Mutating an antibody Fv against a DprA winged helix domain

The target is the DprA winged helix domain-containing protein from unclassified Boseongicola, possibly just one domain of it: MDALDALEIATAYLRAAAPEFTVKDFSMNTGLNLDLATVTLDALASIGALEAGVGKGWDRSYVIKNRPSQRHGSF

The starting Fv, with its heavy and light chains each numbered sequentially, is: VH: QVQLVQSGAEVKKPGASVKVSCKASGYTFTELMMHWVRQAPGQRPEWMGWIFPENGNTKYSQKFQDRVNLTRDTSASTVFMELINLRFEDTAIYYCIREDWSRPWGQGTLVTVSS VL: EIVLTQSPLSLPVTLGQPASISCRSSQDLVFVFGISFLNWFQQRPGQSPRRLIYKNNNRVSGVPDRFSGSGSGTDFTLRISRVEAEDIGVYYCMQTLSNPYTFGQGTRLEIK

This is the structural model for those sequences.
């Protein structure tokens, strides 16, 4: 299912991403559209992997709280 | 005023390629990704892919990924769509569209594939 | 690839009356938080399409509130509460959950 693919893609991005990034940064580097990118990042925030910042649309920001391990995509 | 101005109609033979340009003005070209969508007569629209002009990154429809190439020239505020190995079923109007799907779309470029 | 099937394909209506357009998906369009990635577009005669609804039930800014989206999972409906003359045209659903993004066949809204 593509929802699983989005979370796996996000996990891979977060292994080496800057500590703070925007939805635009994430979307540009993963190929997820704005809506799917935002929902995916908010899901990771809901489990504590990210902290959601302020902003809307492309400018919405996130701070990495728990960087995923290289062994598998778990947080 | 936002404008997306596309290159003119093309007639091609099967097996050829086509490159359609889309020149943007009236907004900051690098702020939004650009979609490409085509629509053959009487058919539903088909999404082909998108390009992010800031870094040139692309996402292609799995249907077209072996045949489509999206590029840009940021100094000219222009996106290009190249489709190779053309077939009769590639006859369609091709549109460039800003990420938010807002008007105006590009005016469309008719590509006709005919032997 | 996710197939979207619209019904009806032609919808004659009387001005001032409600209209409903159905879109069925071959696969579940729900992602986290119960959000469905289904969009509705309107194409008036002689114009480019515009997006009316995103994520199933969110109206794009500037779209009249007589347009609403509802449904979930695989079954979605666009409703126009009171049809006006400028609503004539073709309506498409489109999914943005899975590559490739796909459109329905379109529903032509016409005056009786």
């Amino acid at each position: 299912m593509d929802a699983l693919d989005a979370l796996e893609i996000a996990t891979a991005y977060l292994r080496a991403a800057a500590p703070e990034f925007t939805v635009k940064d994430f979307s540009m580097n993963t190929g997820l559209n704005l809506d799917l990118a935002t929902v995916t990042l908010d899901a990771l925030a809901s489990i504590g992997a990210l902290e959601a910042g302020v902003g809307k649309g492309w400018d919405r920001s996130y701070v990495i709280k728990n960087r995923p391990s290289q062994r598998h995509g778990s947080f | 005023q936002v404008q997306l101005v596309q290159s003119g109609a093309e007639v091609k033979k099967p097996g050829a390629s086509v490159k359609v340009s889309c020149k943007a003005s009236g907004y900051t070209f690098t702020e939004l990704m650009m979609h490409w969508v085509r629509q053959a007569p009487g058919q539903r629209p088909e999404w082909m892919g998108w390009i992010f002009p800031e870094n040139g990154n692309t996402k292609y429809s799995q249907k077209f990924q072996d045949r489509v190439n999206l590029t840009r020239d940021t100094s000219a505020s222009t996106v290009f769509m190249e489709l190779i190995n053309l077939r009769f079923e590639d006859t369609a109007i091709y549109y460039c569209i800003r990420e938010d799907w807002s008007r105006p779309w590009g005016q469309g470029t008719l590509v006709t594939v005919s032997s | 690839e996710i197939v979207l099937t619209q019904s009806p394909l032609s919808l004659p209506v009387t001005l001032g009356q409600p209209a409903s357009i159905s879109c069925r998906s071959s696969q579940d369009l729900v992602f986290v938080f119960g959000i469905s990635f289904l969009n509705w577009f309107q194409q008036r005669p002689g114009q480019s399409p515009r997006r009316l609804i995103y994520k199933n039930n969110n109206r794009v800014s500037g779209v009249p509130d007589r347009f609403s989206g509802s449904g979930s999972g695989t079954d979605f409906t666009l409703r126009i509460s009171r049809v006006e003359a400028e609503d004539i045209g073709v309506y498409y659903c489109m999914q943005t959950l899975s590559n490739p993004y796909t459109f329905g066949q379109g529903t032509r809204l016409e005056i009786k």

All structures and outcomes here come from prediction, and none from measurement.

Step 1. Two mutations enter together: light Val32 to Phe in CDR-L1 and light Thr96 to Asn in CDR-L3. Val32 touches target Ala43, and Thr96 hydrogen-bonds through its backbone to target Asn33. Computed binding goes up, and this double mutant becomes the incumbent, the best design so far. Phe32 spreads across target Ala3, Leu7, Val39, Thr40 and Ala43, while Asn96 keeps the backbone bond. Neighboring light Phe31 trades target Thr40 for Asp2 and Ala6. Fuller coverage of a largely nonpolar helical surface is a plausible cause, though neither mutation can take sole credit.

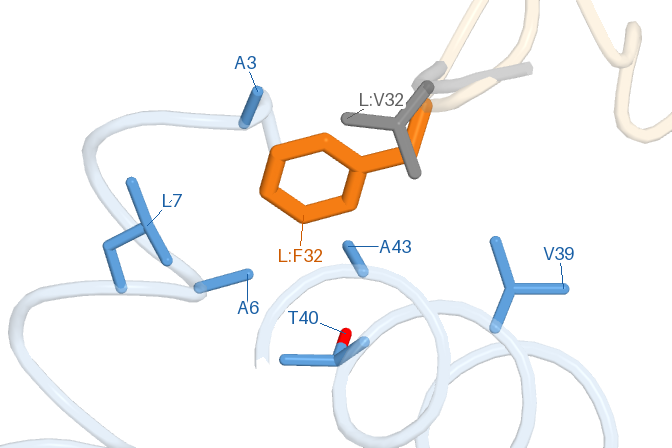
Light Val32 to Phe, with the old side chain in gray, the new one in orange, and target residues including Leu7, Val39 and Ala43 in blue. Each close-up shows one of several predicted models, with close polar atoms joined by dashes; a bond that most other predictions lack is treated as absent in the text.

Step 2. Light Phe37, in CDR-L1, lies against target Asp35, Leu36 and Val39 and is changed to Asn. The mutant is far less likely to bind, by the model, and the incumbent stays. No reliable complex emerges, so there are no new contacts to read. A short, polar amide is probably a poor cover for the hydrophobic surface here.

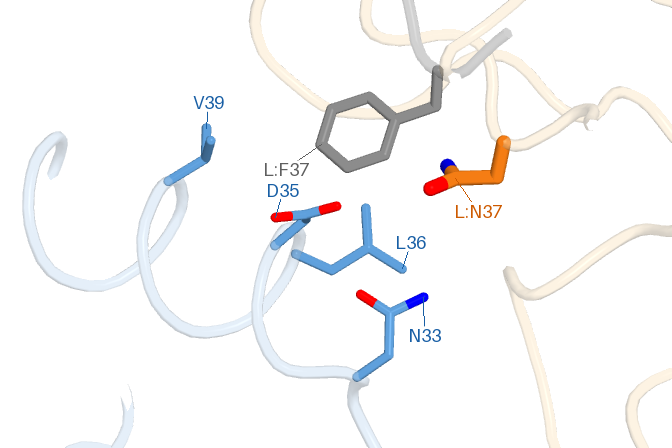
Light Phe37 to Asn, with target Asp35, Leu36 and Val39.

Step 3. This step pairs heavy Glu99 to Tyr in CDR-H3 with light Ser98 to Ala in CDR-L3. Glu99 rests against target Trp58, and Ser98 hydrogen-bonds to the backbone of target Met1. The pair is predicted to weaken binding sharply and is discarded. The model cannot place the antibody with confidence. Tyr adds bulk and removes a charge, while Ala removes a hydroxyl, but their effects cannot be separated.

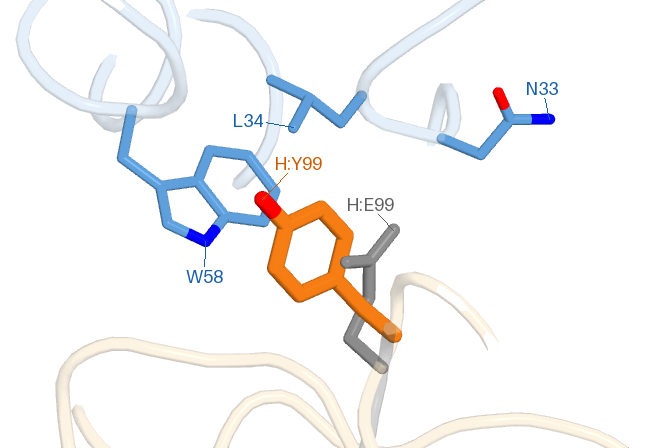
Heavy Glu99 to Tyr, with target Asn33, Leu34 and Trp58.

Step 4. Light Phe31 to Ser replaces a CDR-L1 ring that contacts target Asp2, Ala3, Ala6, Leu36 and Val39. The modelled interaction gets much weaker, so Phe31 is kept. The mutant's placement is too uncertain to interpret. The ring bridges the target's N-terminal region and the helix carrying Leu36, a span that little Ser presumably cannot cover.

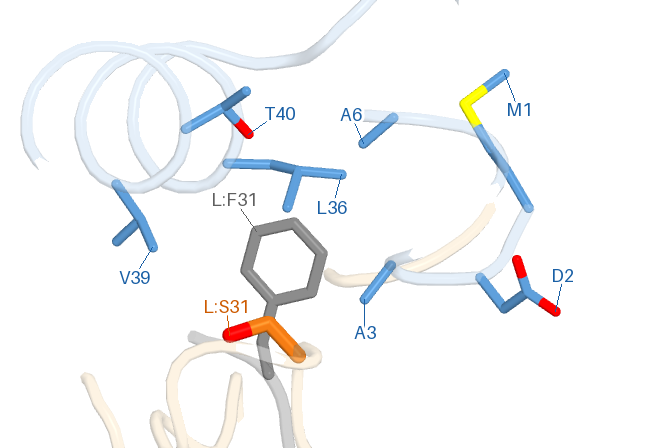
Light Phe31 to Ser, with target Ala3, Ala6, Leu36 and Val39.

Step 5. In CDR-L3, light Leu97 leans on target Met1, and the mutation is Leu97 to Pro. Computed binding goes down, and the incumbent stands. Pro97 forms a backbone-to-backbone hydrogen bond with Met1, but light Asn96 and Tyr101 lose their bonds to target Asn33, and heavy Thr30 loses its backbone bond to target Lys24. Proline restricts backbone geometry and may shift the loop away from its grip on Asn33.

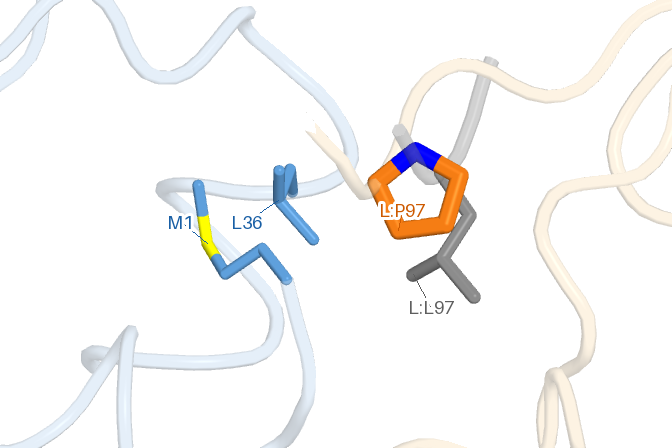
Light Leu97 to Pro, with target Met1 and Leu36.

Step 6. Light Phe32 to Arg puts a charge where the ring covers target Ala3, Leu7, Val39, Thr40 and Ala43. This is computed to be strongly unfavorable and is not kept. Arg32 reaches only Val39 and Ala43. Elsewhere, light Phe31 leaves target Asp2, heavy Phe52 leaves target Lys24, and heavy Asn55 leaves target Met28. A charged group is costly to bury on a mostly nonpolar patch, and it appears to unsettle both chains.

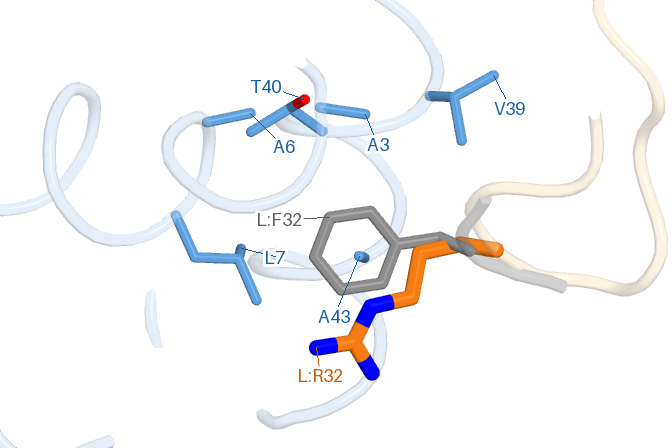
Light Phe32 to Arg, with target Ala3, Leu7, Val39 and Ala43.

Step 7. Light Phe32 to Leu changes the same ring, on the same patch between target Ala3 and Ala43. Computed binding is about level, so the incumbent retains Phe. Leu32 touches Ala3, Val39 and Thr40 but misses Leu7 and Ala43, and light Leu97 gains a backbone-to-backbone bond with target Met1. Taken with the Arg result, this suggests that the site needs hydrophobic bulk more than aromaticity.

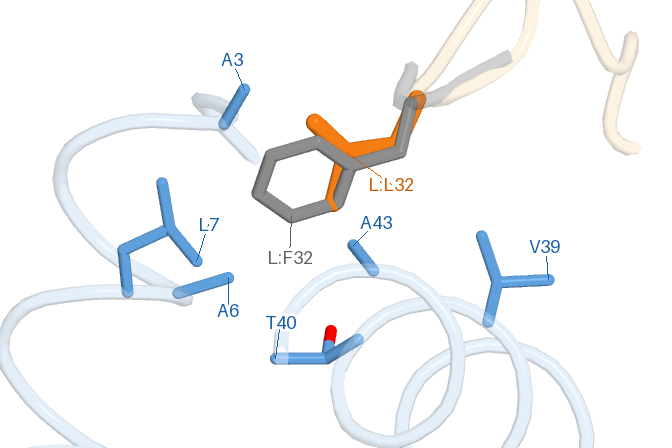
Light Phe32 to Leu, with target Ala3, Leu7, Val39, Thr40 and Ala43.

Step 8. Light Phe37 to Arg alters the side chain beside target Asp35, Leu36 and Val39. The modelled interaction gets far weaker, and the mutation is dropped. No trustworthy binding arrangement is found. Although Arg could in principle pair with Asp35, light Arg51 already does so in the starting design. As with Asn, a strongly polar group probably sits badly next to Leu36.

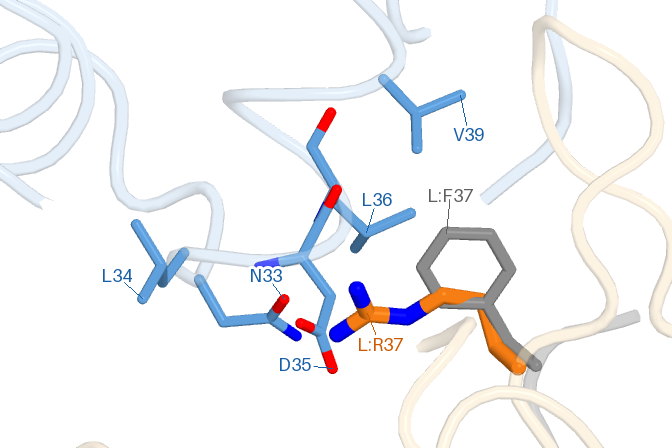
Light Phe37 to Arg, overlaid on the earlier design's pose, with target Asp35, Leu36 and Val39.

Step 9. Light Phe33 to Tyr adds a hydroxyl to a CDR-L1 ring lying along target Val39, Asp42, Ala43 and Ser46. The change is predicted to weaken binding, and Phe33 remains. Tyr33 still rests on Val39 and Ala43, and it hydrogen-bonds to Ser46 and to the backbone of Asp42 and Ala43. These contacts alone do not explain the decline. New hydrogen bonds may fail to repay the cost of stripping water from their partners.

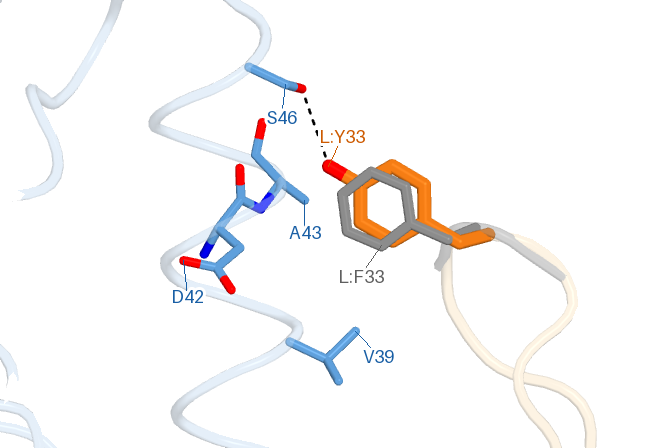
Light Phe33 to Tyr, with target Val39, Asp42, Ala43 and Ser46.

Step 10. Light Ile35 to Leu in CDR-L1 comes with light Ser98 to Gln. Ile35 touches target Val39, and Ser98 bonds to the backbone of target Met1. By the model, this variant is less likely to bind, and neither mutation is adopted. Leu35 still meets Val39, whereas Gln98 loses the bond and only grazes Met1. The cost could come from the altered branching at position 35, the longer side chain at 98, or both.

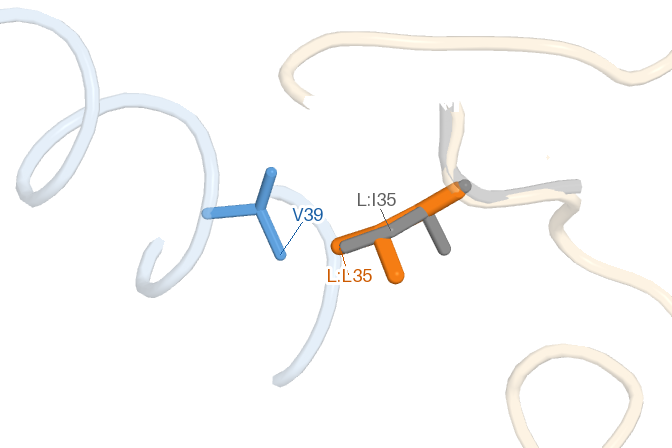
Light Ile35 to Leu, with target Val39.

Step 11. Heavy Phe52, in CDR-H2, contacts target Lys24, Met28 and Trp58 and is mutated to Asp. Computed binding falls, leaving the incumbent in place. Asp52 touches only Met28. Heavy Met33 gains contact with that residue, but heavy Glu54 and Asn55 lose theirs, and heavy Asn57 no longer bonds to its backbone. A carboxylate may be ill suited here, since it brings a charge beside Met28 and cannot donate a hydrogen bond to a backbone carbonyl.

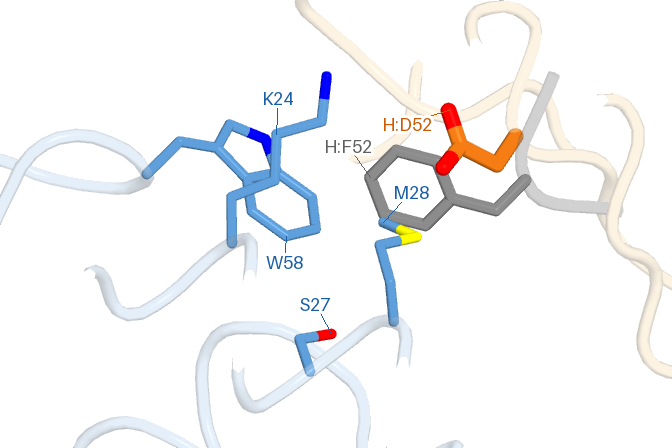
Heavy Phe52 to Asp, with target Lys24, Met28 and Trp58.

Step 12. Light Ser98 to Glu changes, by itself, the residue bonded to the backbone of target Met1. The modelled interaction is essentially unchanged, and Ser98 stays. Glu98 makes only marginal contact with Met1, so the bond seems dispensable. That hints, without proof, that losing it is not the main problem in steps 3 and 10.

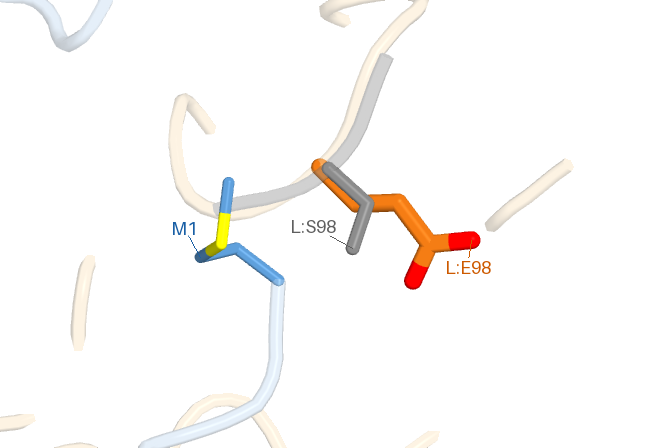
Light Ser98 to Glu, with target Met1.

Step 13. Light Tyr54 to Phe removes the hydroxyl from a framework residue that just brushes target Asp35. The mutation is computed to be roughly neutral and is not carried forward. Phe54 is equally peripheral, which suggests that the hydroxyl contributes little to this interface.

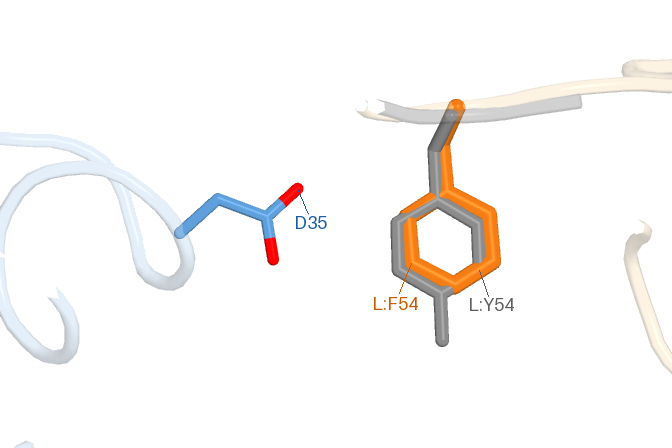
Light Tyr54 to Phe, with target Asp35.

Step 14. Light Phe37 to Met exchanges the ring on target Asp35, Leu36 and Val39 for a thioether chain. This is predicted to strengthen binding, and the mutant becomes the incumbent. Met37 keeps Asp35 and Leu36 while giving up Val39, so broader contact is not the explanation. Unlike Asn and Arg, Met preserves the nonpolar character of the position, and its flexibility may allow a more comfortable fit than a rigid ring.

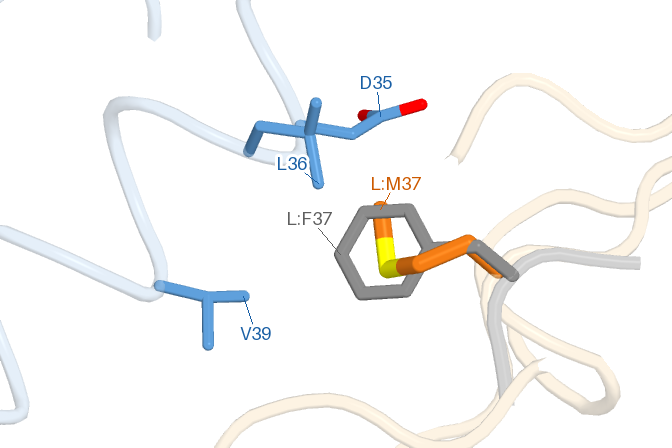
Light Phe37 to Met, with target Asp35, Leu36 and Val39.

Step 15. Heavy Leu32 to Phe enlarges a CDR-H1 residue that sits against target Trp58. Computed binding hardly moves, and the incumbent keeps Leu. Phe32 also touches Trp58, while heavy Thr30 loses its backbone bond to target Lys24. Either hydrophobic side chain seems adequate, with no evident net reward for bringing two aromatic rings together.

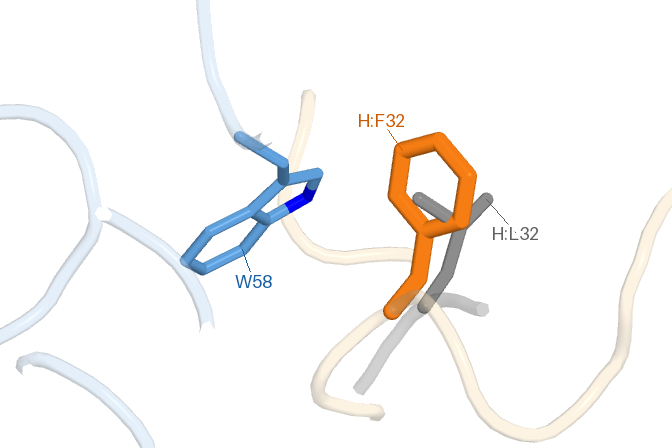
Heavy Leu32 to Phe, with target Trp58.

Step 16. Heavy Leu32 to Lys is combined with light Leu97 to Asp. The leucines contact target Trp58 and Met1, respectively. The variant is much less likely to bind, by the model, and both leucines stay. There is no dependable complex to inspect. Each mutation puts a charge in place of a nonpolar contact, a plausible liability, but either one or both could be responsible.

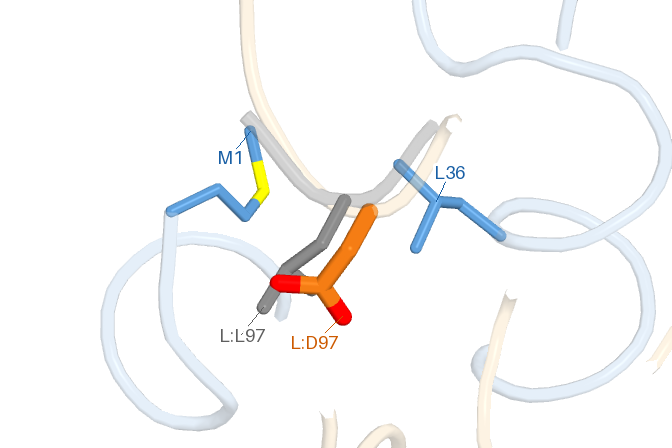
Light Leu97 to Asp, overlaid on the earlier design's pose, with target Met1 and Leu36.

Step 17. Heavy Phe52 to Asn replaces a ring that now touches target Lys24, Ser27, Met28 and Trp58. The modelled interaction gets stronger, and this design takes over as the incumbent. Asn52 hydrogen-bonds to the backbone of Met28, and heavy Met33 settles against that residue. Target Lys24 exchanges its salt bridge with heavy Glu54 for one with heavy Glu31, gains contact with heavy Leu32, and loses its bond to heavy Thr30. Glu54 also leaves Met28. Asn resembles Asp in size but is neutral and can donate a hydrogen bond, which may explain their opposite outcomes, although they are tested on different incumbents.

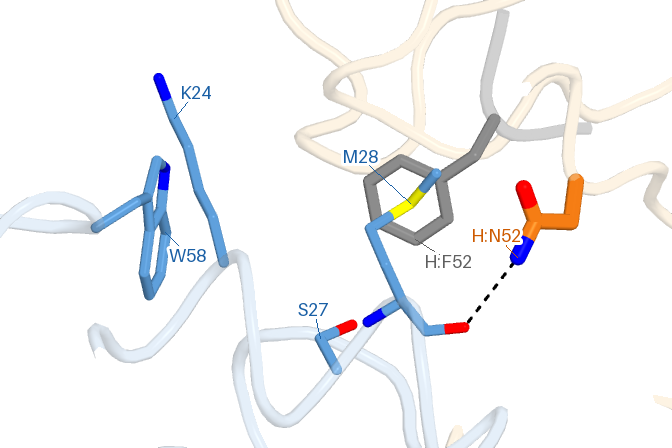
Heavy Phe52 to Asn, with target Lys24, Ser27, Met28 and Trp58.

Step 18. Heavy Glu99 to Arg reverses the charge of a residue that now lies against target Asn33 and Leu34 and hydrogen-bonds to the Leu34 backbone. Computed binding drops steeply, so Glu99 is retained. The model finds no convincing placement for the mutant. Glu probably accepts a bond from the backbone NH, which the longer, positive Arg cannot do. The Tyr variant in step 3 is consistent with a preference for Glu, though it carries a second mutation.

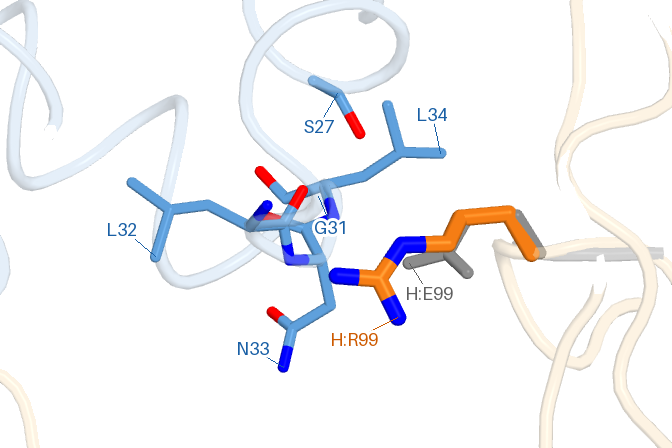
Heavy Glu99 to Arg, overlaid on the earlier design's pose, with target Gly31, Asn33 and Leu34.

The best design overall is the incumbent from step 17, carrying light Val32 to Phe, light Phe37 to Met, light Thr96 to Asn and heavy Phe52 to Asn. It is predicted to bind far more strongly than the starting antibody, and its interface is modelled with confidence.

Its sequence is: VH: QVQLVQSGAEVKKPGASVKVSCKASGYTFTELMMHWVRQAPGQRPEWMGWINPENGNTKYSQKFQDRVNLTRDTSASTVFMELINLRFEDTAIYYCIREDWSRPWGQGTLVTVSS VL: EIVLTQSPLSLPVTLGQPASISCRSSQDLVFFFGISMLNWFQQRPGQSPRRLIYKNNNRVSGVPDRFSGSGSGTDFTLRISRVEAEDIGVYYCMQNLSNPYTFGQGTRLEIK

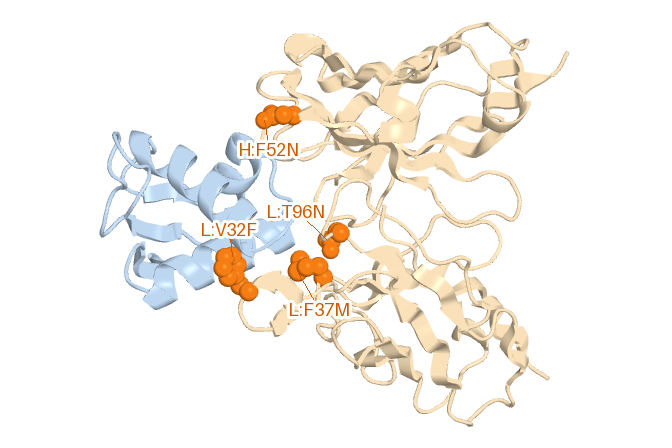
The whole final complex, with the target in pale blue, the antibody in pale orange, and side chains that differ from the start as orange spheres.

For this target, the predictions favor broad hydrophobic coverage of the helical surface formed by Ala3, Ala6, Leu7, Leu36, Val39 and Ala43. CDR-L1 supplies it, with Phe at light 31, Phe or Leu at 32, Phe rather than Tyr at 33, and Met ahead of Phe at 37. Light Ile35 completes the cover over target Val39.

Beside that surface, the favored design makes specific polar contacts. Heavy Glu99 bonds to the backbone of target Leu34, and a neutral Asn at heavy 52 bonds to the backbone of target Met28. Light Asn96 and Tyr101 hold target Asn33, Asn96 also bonds to target Asp35, and salt bridges join light Arg51 to Asp35 and heavy Glu31 to target Lys24. Light 54 and 98 and heavy 32 each tolerate a substitution without predicted gain.

The predictions argue against small polar or charged residues on the hydrophobic surface, Pro at light 97, Asp at heavy 52 and Arg at heavy 99. They favor side chains matched to the local chemistry over simply adding contacts or hydrogen bonds.